# A minibinder on the strands of a PepSY domain

The surface that our binder covered was a stretch of beta sheet on a PepSY domain-containing protein from Lactobacillus. It offered an edge for backbone hydrogen bonds and a face of valine, leucine and isoleucine, with tryptophans and charged side chains nearby.

The target: MGQSTQLLDYDYTKEEALNLKKTISRQEANAVALRELHGSTPVLWELTDEDGKAIWKINLIYNNQKRELKIDALNKNII

The starting minibinder, 81 residues long: DEDDEKVIILKIIEELIKNILKRFKKKKSNSIFYFNMPPPDGKEIYFKIRIKDDDEEIEEKIKKIEEILEKIRKIIKKKKD

Backbone model:
Amino acid sequence: MGQSTQLLDYDYTKEEALNLKKTISRQEANAVALRELHGSTPVLWELTDEDGKAIWKINLIYNNQKRELKIDALNKNII
Amino acid sequence: DEDDEKVIILKIIEELIKNILKRFKKKKSNSIFYFNMPPPDGKEIYFKIRIKDDDEEIEEKIKKIEEILEKIRKIIKKKKD
């Protein structure tokens, strides 16, 4: 059987995969997103690892349309 | 109309959840998901699902997500009645 994923870095240890506990909270990421898109309604928050970087992906409703923001989960920068 | 807006939001959430199911069936990420659904009964639906590499509970998590999808579909259908 092949690797579990093609994009999962094999050097990723369980401790590195669990590094999500050192990321900003959902509430903190939500505050960043609401500051960027005032009046939006966040509906999905995803904390994920993309290429070794922990990212909050936040999907929001703004003007009855779906919007997505990506936030670096360690430094709060919008990507 | 406020009811139409709620249906639009629920359909967006349904699509997002369907996409998450596709990713889980492909076993493609170490992700934690949170949802907030505007409820017809005033209660917020909130869940947290964590997927790790080699997650042995993936089938149970898929079942939980499918249950949430069914709840959303029932709410949308009720709005049409």

Every structure and outcome here was predicted by computation, and nothing was measured in an assay. A script chose the edits, making each mutant from the running best. I'll label the target's residues as such; all others belong to the binder.

At the start, the binder's first strand paired with target Val43, Trp45 and Leu47, while its first helix lay across target Leu44 and Ile61.

## The first helix and the strand beside it

The first mutant had phenylalanine in place of Leu16, a helix residue resting on target Leu44, Asn59 and Lys66, and glutamine in place of Asp53, a loop residue with no regular partner. It was predicted to bind worse. No reliable pose emerged; perhaps the ring was too bulky for that space.

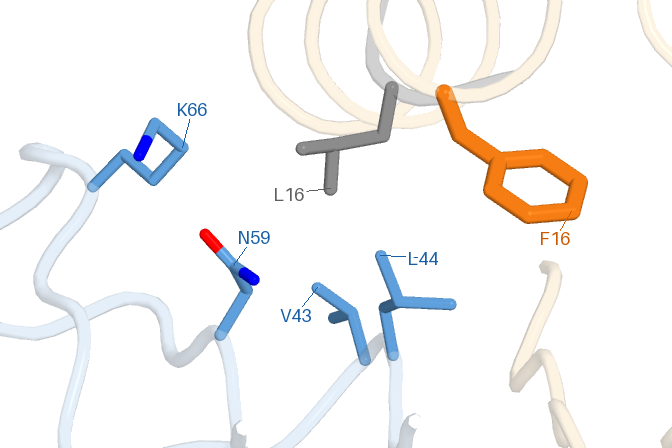
Phenylalanine (orange) in place of Leu16 (gray), overlaid on the earlier pose, with target Val43, Leu44, Asn59 and Lys66 in blue. The close-ups each come from a single predicted structure, whose polar contacts are dashed; the description keeps to bonds found in a majority of the models.

Next came valine in place of the same Leu16, with tyrosine in place of Arg23, which formed a salt bridge from the helix to target Glu46 and lay near target Lys57. Predicted affinity was lower, and the binder's placement became uncertain. Valine's shorter reach or the missing salt bridge could account for that.

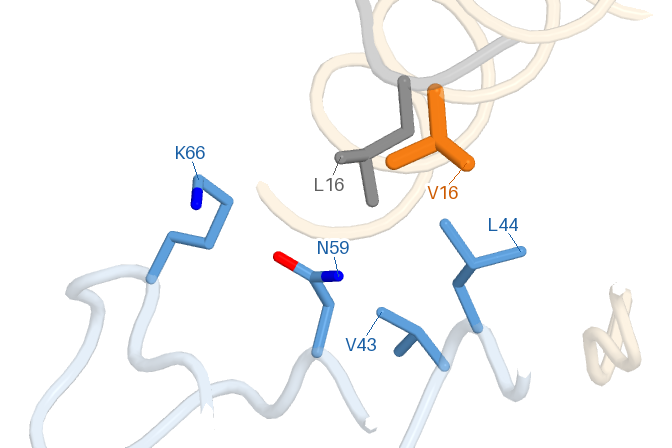
Valine in place of Leu16, overlaid on the earlier pose near target Leu44, Asn59 and Lys66.

Another mutant put leucine in place of Ile13, which touched target Val43 from the helix, and arginine in place of Phe33, which touched target Leu44 and Glu46 from the strand. It ranked lower and had no dependable pose. A charge may have been unwelcome beside the target's leucine.

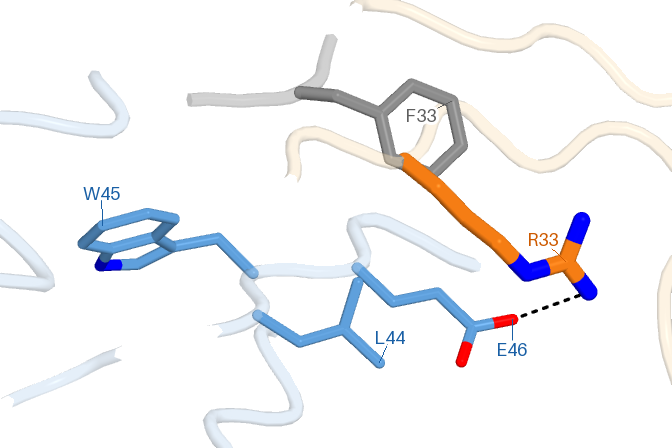
Arginine in place of Phe33, with target Leu44, Trp45 and Glu46.

## The paired strand and its surroundings

Threonine in place of Phe33 came with valine in place of Arg50, a second-strand residue that grazed target Ala17, Leu18 and Leu20. Predicted affinity was about the same, and neither edit was kept. In a shifted pose, threonine still met target Leu44. Ser31 lost its hydrogen bond to target Thr48 while Asn36 gained one to the backbone of target Pro42, so the changes may have balanced.

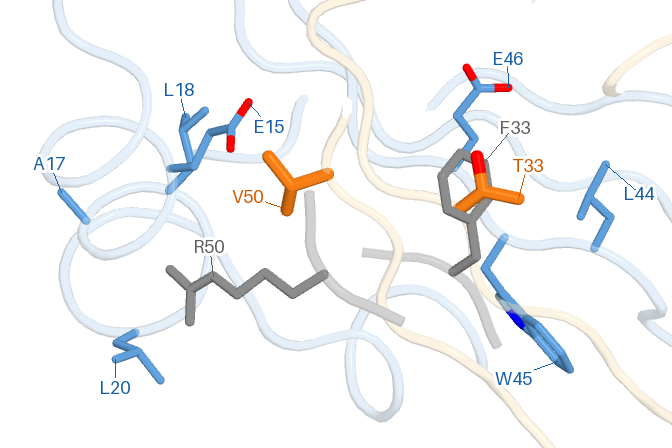
Threonine in place of Phe33 and valine in place of Arg50, with target Leu18, Leu20, Leu44 and Glu46.

Tyr34 lay against target Arg26, Trp45 and Trp56. Arginine in place of Tyr34 was combined with arginine in place of Lys52, which brushed target Leu18. The modelled interaction got weaker, leaving no trustworthy pose. Trading an aromatic ring for a positive charge beside target Arg26 was a plausible cause.

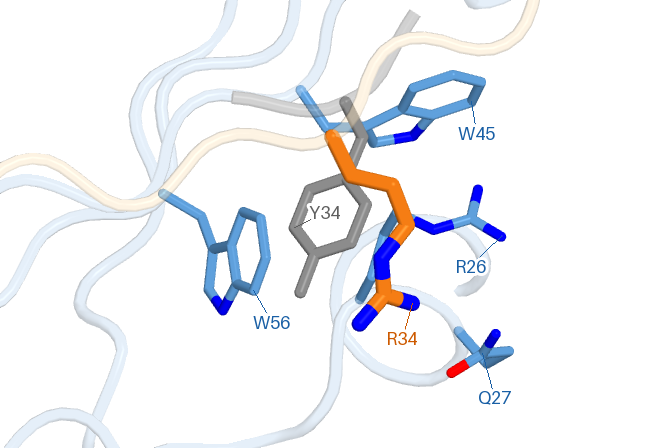
Arginine in place of Tyr34, overlaid on the earlier pose near target Arg26, Trp45 and Trp56.

Then came lysine in place of Asp53 and glutamate in place of Asp55, both loop positions without lasting target contact. The ranking hardly moved, and the running best stood. Although the pose shifted, neither new residue engaged the target, which probably explains the indifference.

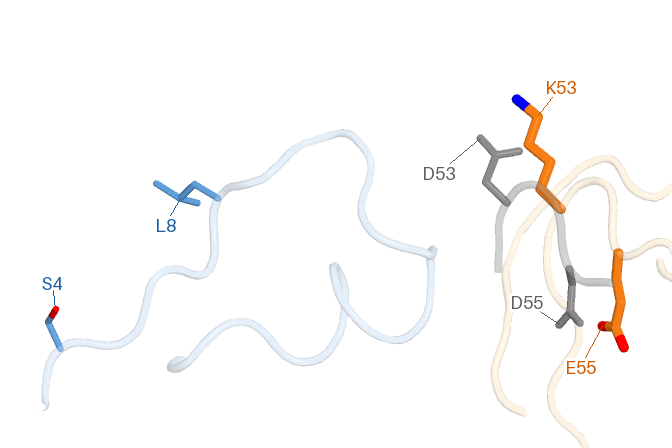
Lysine in place of Asp53 and glutamate in place of Asp55, with target Ser4 and Leu8.

The following mutant had leucine in place of Lys28, a loop residue without a stable partner, and tryptophan in place of Tyr34, beside the target's tryptophans. It was predicted to bind about as well and was not carried forward. Tryptophan kept tyrosine's partners, and Ile12 reached target Gln65 as the pose moved. The site apparently had room for a larger ring.

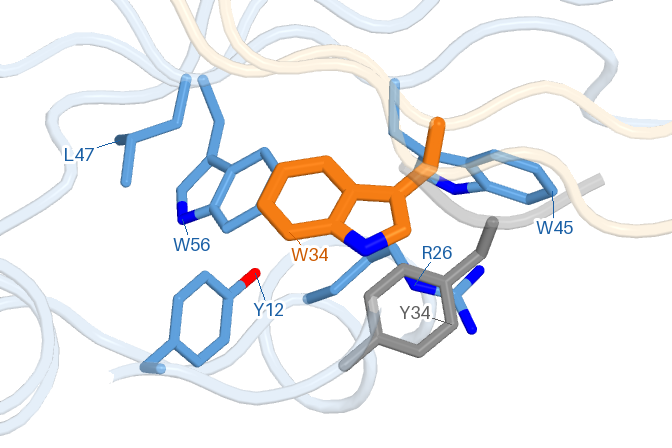
Tryptophan in place of Tyr34, with target Arg26, Trp45, Leu47 and Trp56.

Asparagine in place of both Phe33 and Tyr34 changed the rings covering target Leu44, Trp45 and their neighbours. Predicted affinity was far lower, with no clear pose. Small polar amides presumably could not replace that much aromatic packing.

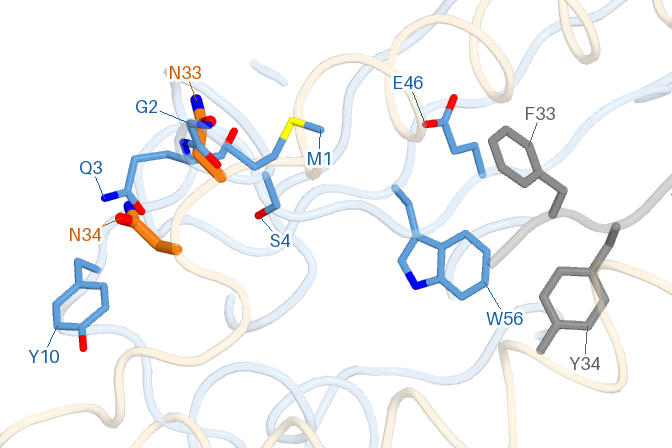
Asparagine in place of Phe33 and Tyr34, overlaid on the earlier pose, with target residues including Tyr10, Glu46 and Trp56.

Back on the helix, aspartate went in place of Ile12, which touched target Ile61 and Lys66, and glutamine in place of Ile20, which touched target Leu44. The pair was expected to reduce affinity. The binder could not be placed reliably, perhaps because polar groups suited this greasy face poorly.

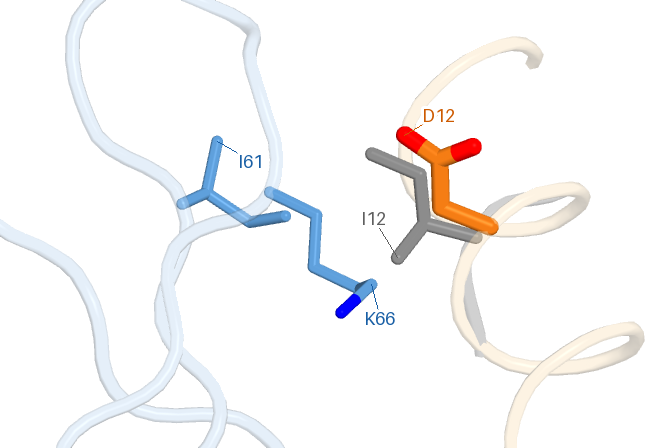
Aspartate in place of Ile12, overlaid on the earlier pose near target Ile61 and Lys66.

The next mutant had valine in place of Ser29, a loop residue grazing target Thr48, and glutamate in place of Asn36, which paired with the backbone of target Val43 and leaned on target Trp45. It was predicted to bind far better and became the running best.

Glu36 kept those contacts and added a salt bridge to target Arg26, while Val29 had no consistent partner. The pose shifted, bringing Ile12, Pro38 and Ile49 onto target Gln65, Val43 and Leu8, respectively; Ile13 left target Val43 and Phe33 left target Leu44. The salt bridge was the likeliest reason for the gain, though neither edit was tested alone.

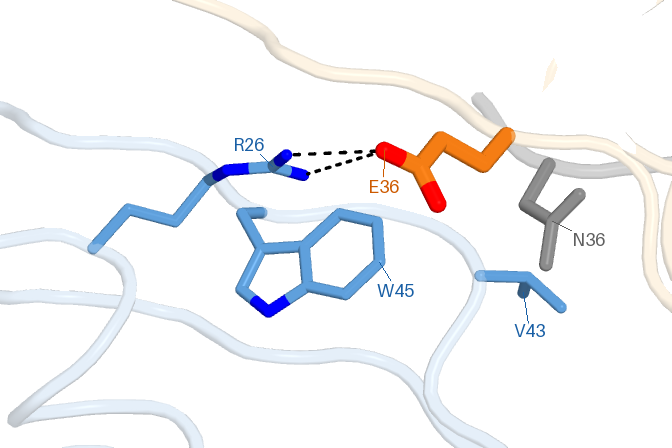
Glutamate in place of Asn36, with the old binder overlaid on the new pose near target Arg26, Val43 and Trp45.

## Contacts along both binder strands

On that background, tryptophan in place of Tyr34, still against target Arg26, Trp45 and Trp56, came with threonine in place of Arg50, now touching target Asp11. This mutant ranked lower. Tryptophan added target Leu47, but threonine found no steady partner, and Ile49 left target Leu8 as the pose shifted. Losses along the second strand may have outweighed the added packing.

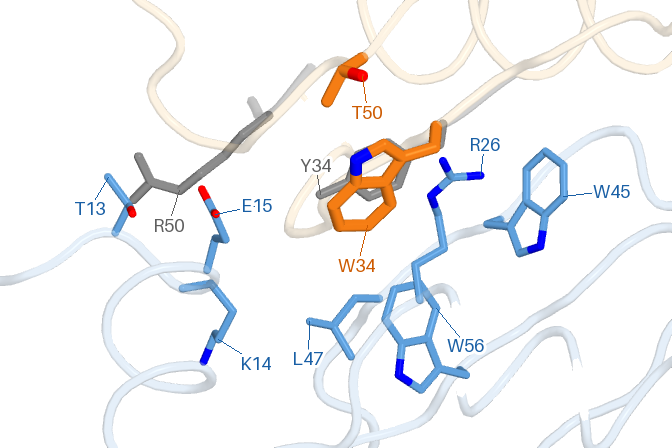
Tryptophan in place of Tyr34 and threonine in place of Arg50, with target Lys14, Arg26, Trp45, Leu47 and Trp56.

Leucine in place of Glu36, the partner of target Arg26, was tried with phenylalanine in place of Tyr46, whose backbone paired with target Thr5. The modelled interaction weakened. The salt bridge and that backbone bond disappeared, as did packing by Pro38 and Ile49, and phenylalanine only skimmed target Leu7. A new salt bridge from Lys61 to target Asp11 apparently could not compensate.

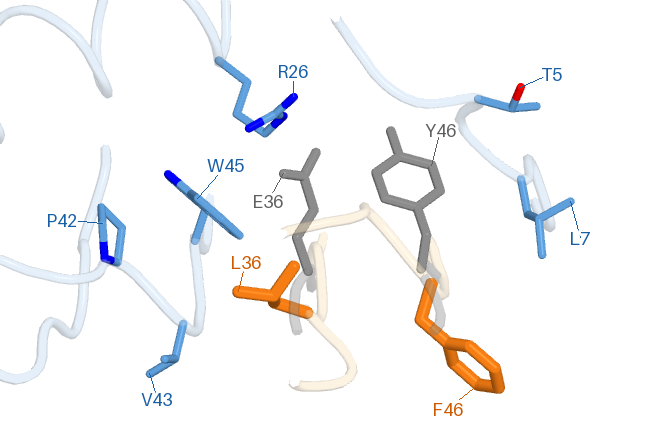
Phenylalanine in place of Tyr46 and leucine in place of Glu36, with target Thr5, Leu7, Arg26 and Trp45.

Then aspartate went in place of Tyr46, beside target Thr5, and glutamate in place of Lys61, which touched target Tyr10 from the second helix. Predicted affinity fell steeply, and the pose was unresolved. Aspartate is a poor strand former, and both new acids may have been repelled by this acidic stretch of the target.

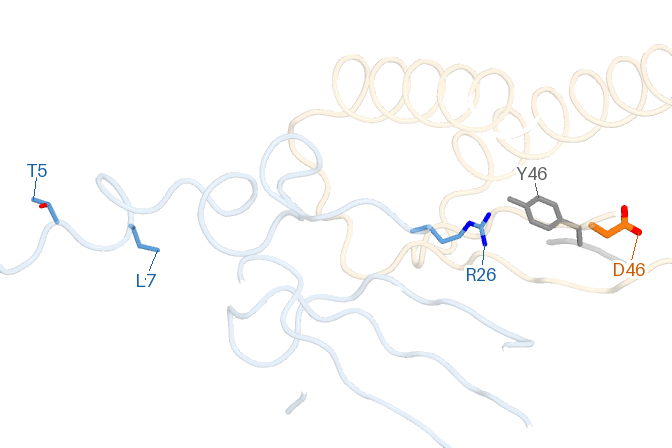
Aspartate in place of Tyr46, with target Thr5, Leu7 and Arg26.

Arginine in place of Ile12, which lay on target Ile61, Gln65 and Lys66, accompanied asparagine in place of Ile32, which paired with and rested on target Leu47. The mutant ranked far lower, without a credible pose. Losing hydrophobic support on both helix and strand was a likely cause.

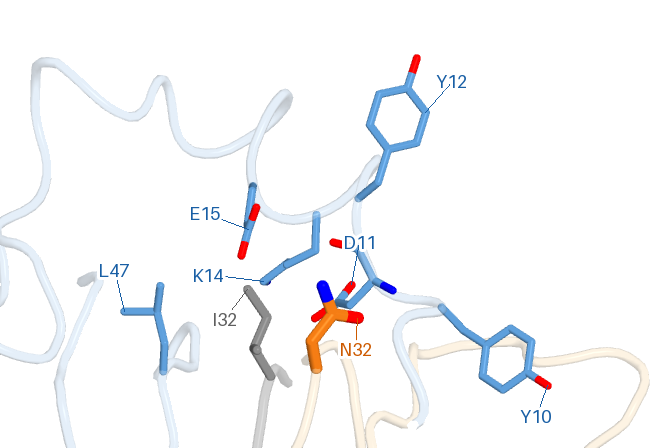
Asparagine in place of Ile32, overlaid on the earlier pose, with target Tyr12, Lys14 and Leu47.

Aspartate in place of Asn30, a first-strand residue touching target Lys14, came with tryptophan in place of Tyr34, at the target's aromatic patch. These edits were expected to enhance affinity, and both entered the running best.

Trp34 again added target Leu47, while Asp30 only grazed target Leu18 and Thr48. Target Thr5 gained hydrogen bonds from Glu44 and Lys71 and packing from Ile68. The broader interface may explain the gain. Tryptophan had also appeared in an unchanged and a lower-ranked mutant, however, so any benefit seemed to depend on context.

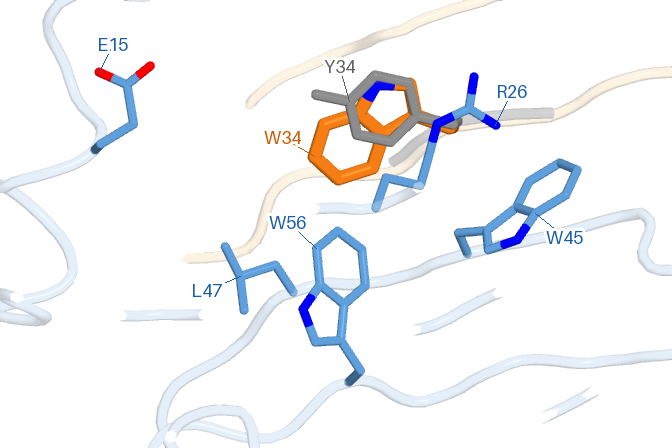
Tryptophan in place of Tyr34, with target Glu15, Arg26, Trp45, Leu47 and Trp56.

## Around target Val43 and the target's amino-terminal stretch

Phe35 now rested on target Val43, and Tyr46 hydrogen-bonded to target Gln6. With methionine in place of Phe35 and aspartate in place of Tyr46, the modelled interaction got far weaker. Methionine touched target Leu44, aspartate held no regular contact, and the recently gained contacts with target Thr5 vanished. That suggested the second-strand region had loosened, although methionine could have contributed.

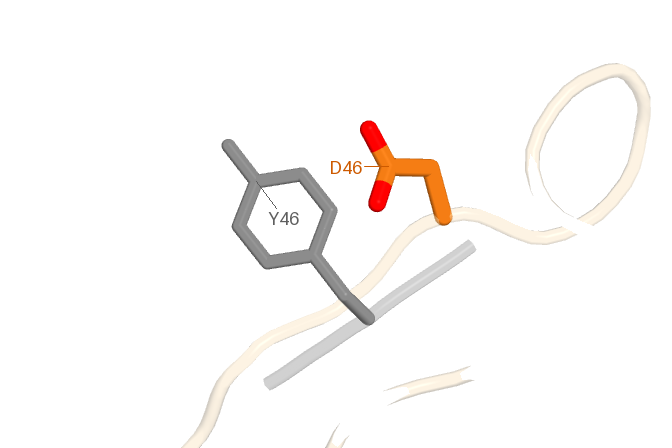
Aspartate in place of Tyr46, with the old binder overlaid on the new pose and no target residue near enough to draw.

Methionine in place of Phe35, over target Val43, was also paired with glutamate in place of Asp4, a helix residue with no settled contact. This mutant was predicted to bind far worse and gave no reliable pose. Since Asp4 lay outside the interface, the lost ring was the stronger suspect.

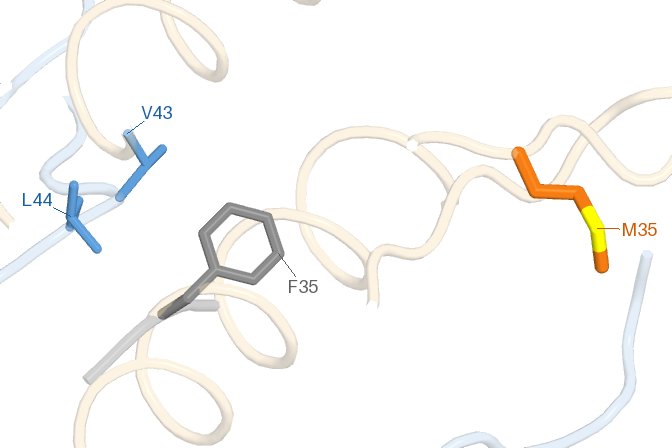
Methionine in place of Phe35, overlaid on the earlier pose near target Val43 and Leu44.

Lysine in place of Arg50, which hydrogen-bonded to the backbone of target Lys14, came with tryptophan in place of Lys74, a second-helix residue without a steady partner. Predicted affinity was much lower, and the placement was uncertain. Lysine may have missed arginine's hydrogen bond, but the contacts did not explain so large a drop.

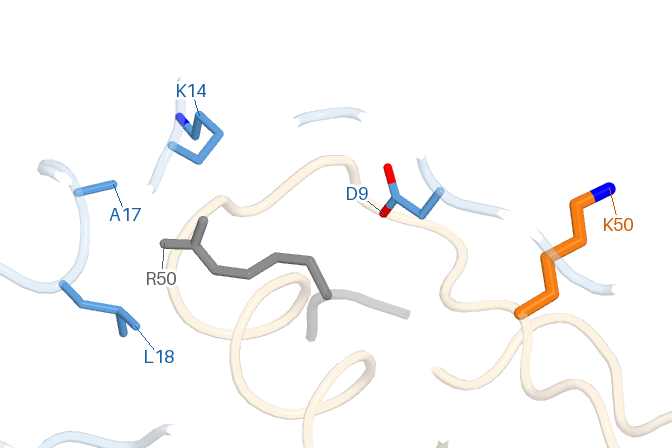
Lysine in place of Arg50, overlaid on the earlier pose near target Asp9, Lys14, Ala17 and Leu18.

## The whole interface

The best design overall carried valine in place of Ser29, aspartate in place of Asn30, tryptophan in place of Tyr34 and glutamate in place of Asn36. It ranked far higher than the start, and its interface was predicted with confidence.

Its sequence: DEDDEKVIILKIIEELIKNILKRFKKKKVDSIFWFEMPPPDGKEIYFKIRIKDDDEEIEEKIKKIEEILEKIRKIIKKKKD

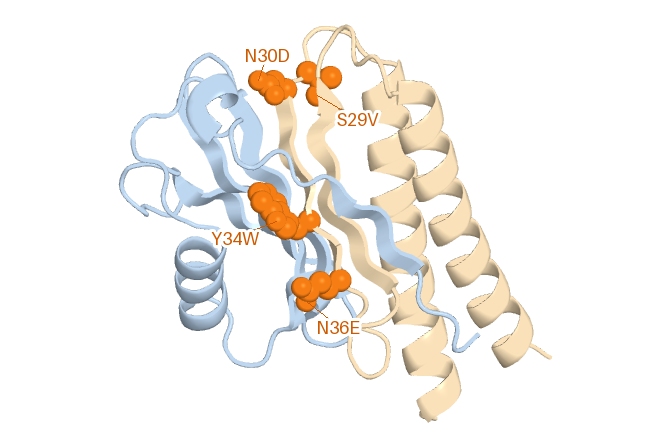
The final complex, with the target pale blue, the binder pale orange and side chains that differ from the start as orange spheres.

So what did this target want? Because the edits came in pairs, the preferences at single positions remain inferences. The predictions favored a strand paired with the target through positions 32, 34 and 36. It carried a hydrophobic residue at 32, a large aromatic at 34 against the target's tryptophans, phenylalanine at 35, and glutamate at 36 facing target Arg26.

On the first helix, they favored aliphatic side chains at 12, 16 and 20, with Arg23 retained opposite target Glu46. On the second strand, they favored keeping Tyr46 and, once it engaged the target, Arg50. Loop positions 28, 53 and 55 appeared tolerant, and position 33 accepted threonine in the starting design.

The predictions argued against arginine or asparagine at 33 and 34, polar residues on the helix's hydrophobic face, resizing Leu16, methionine at 35 and aspartate at 46.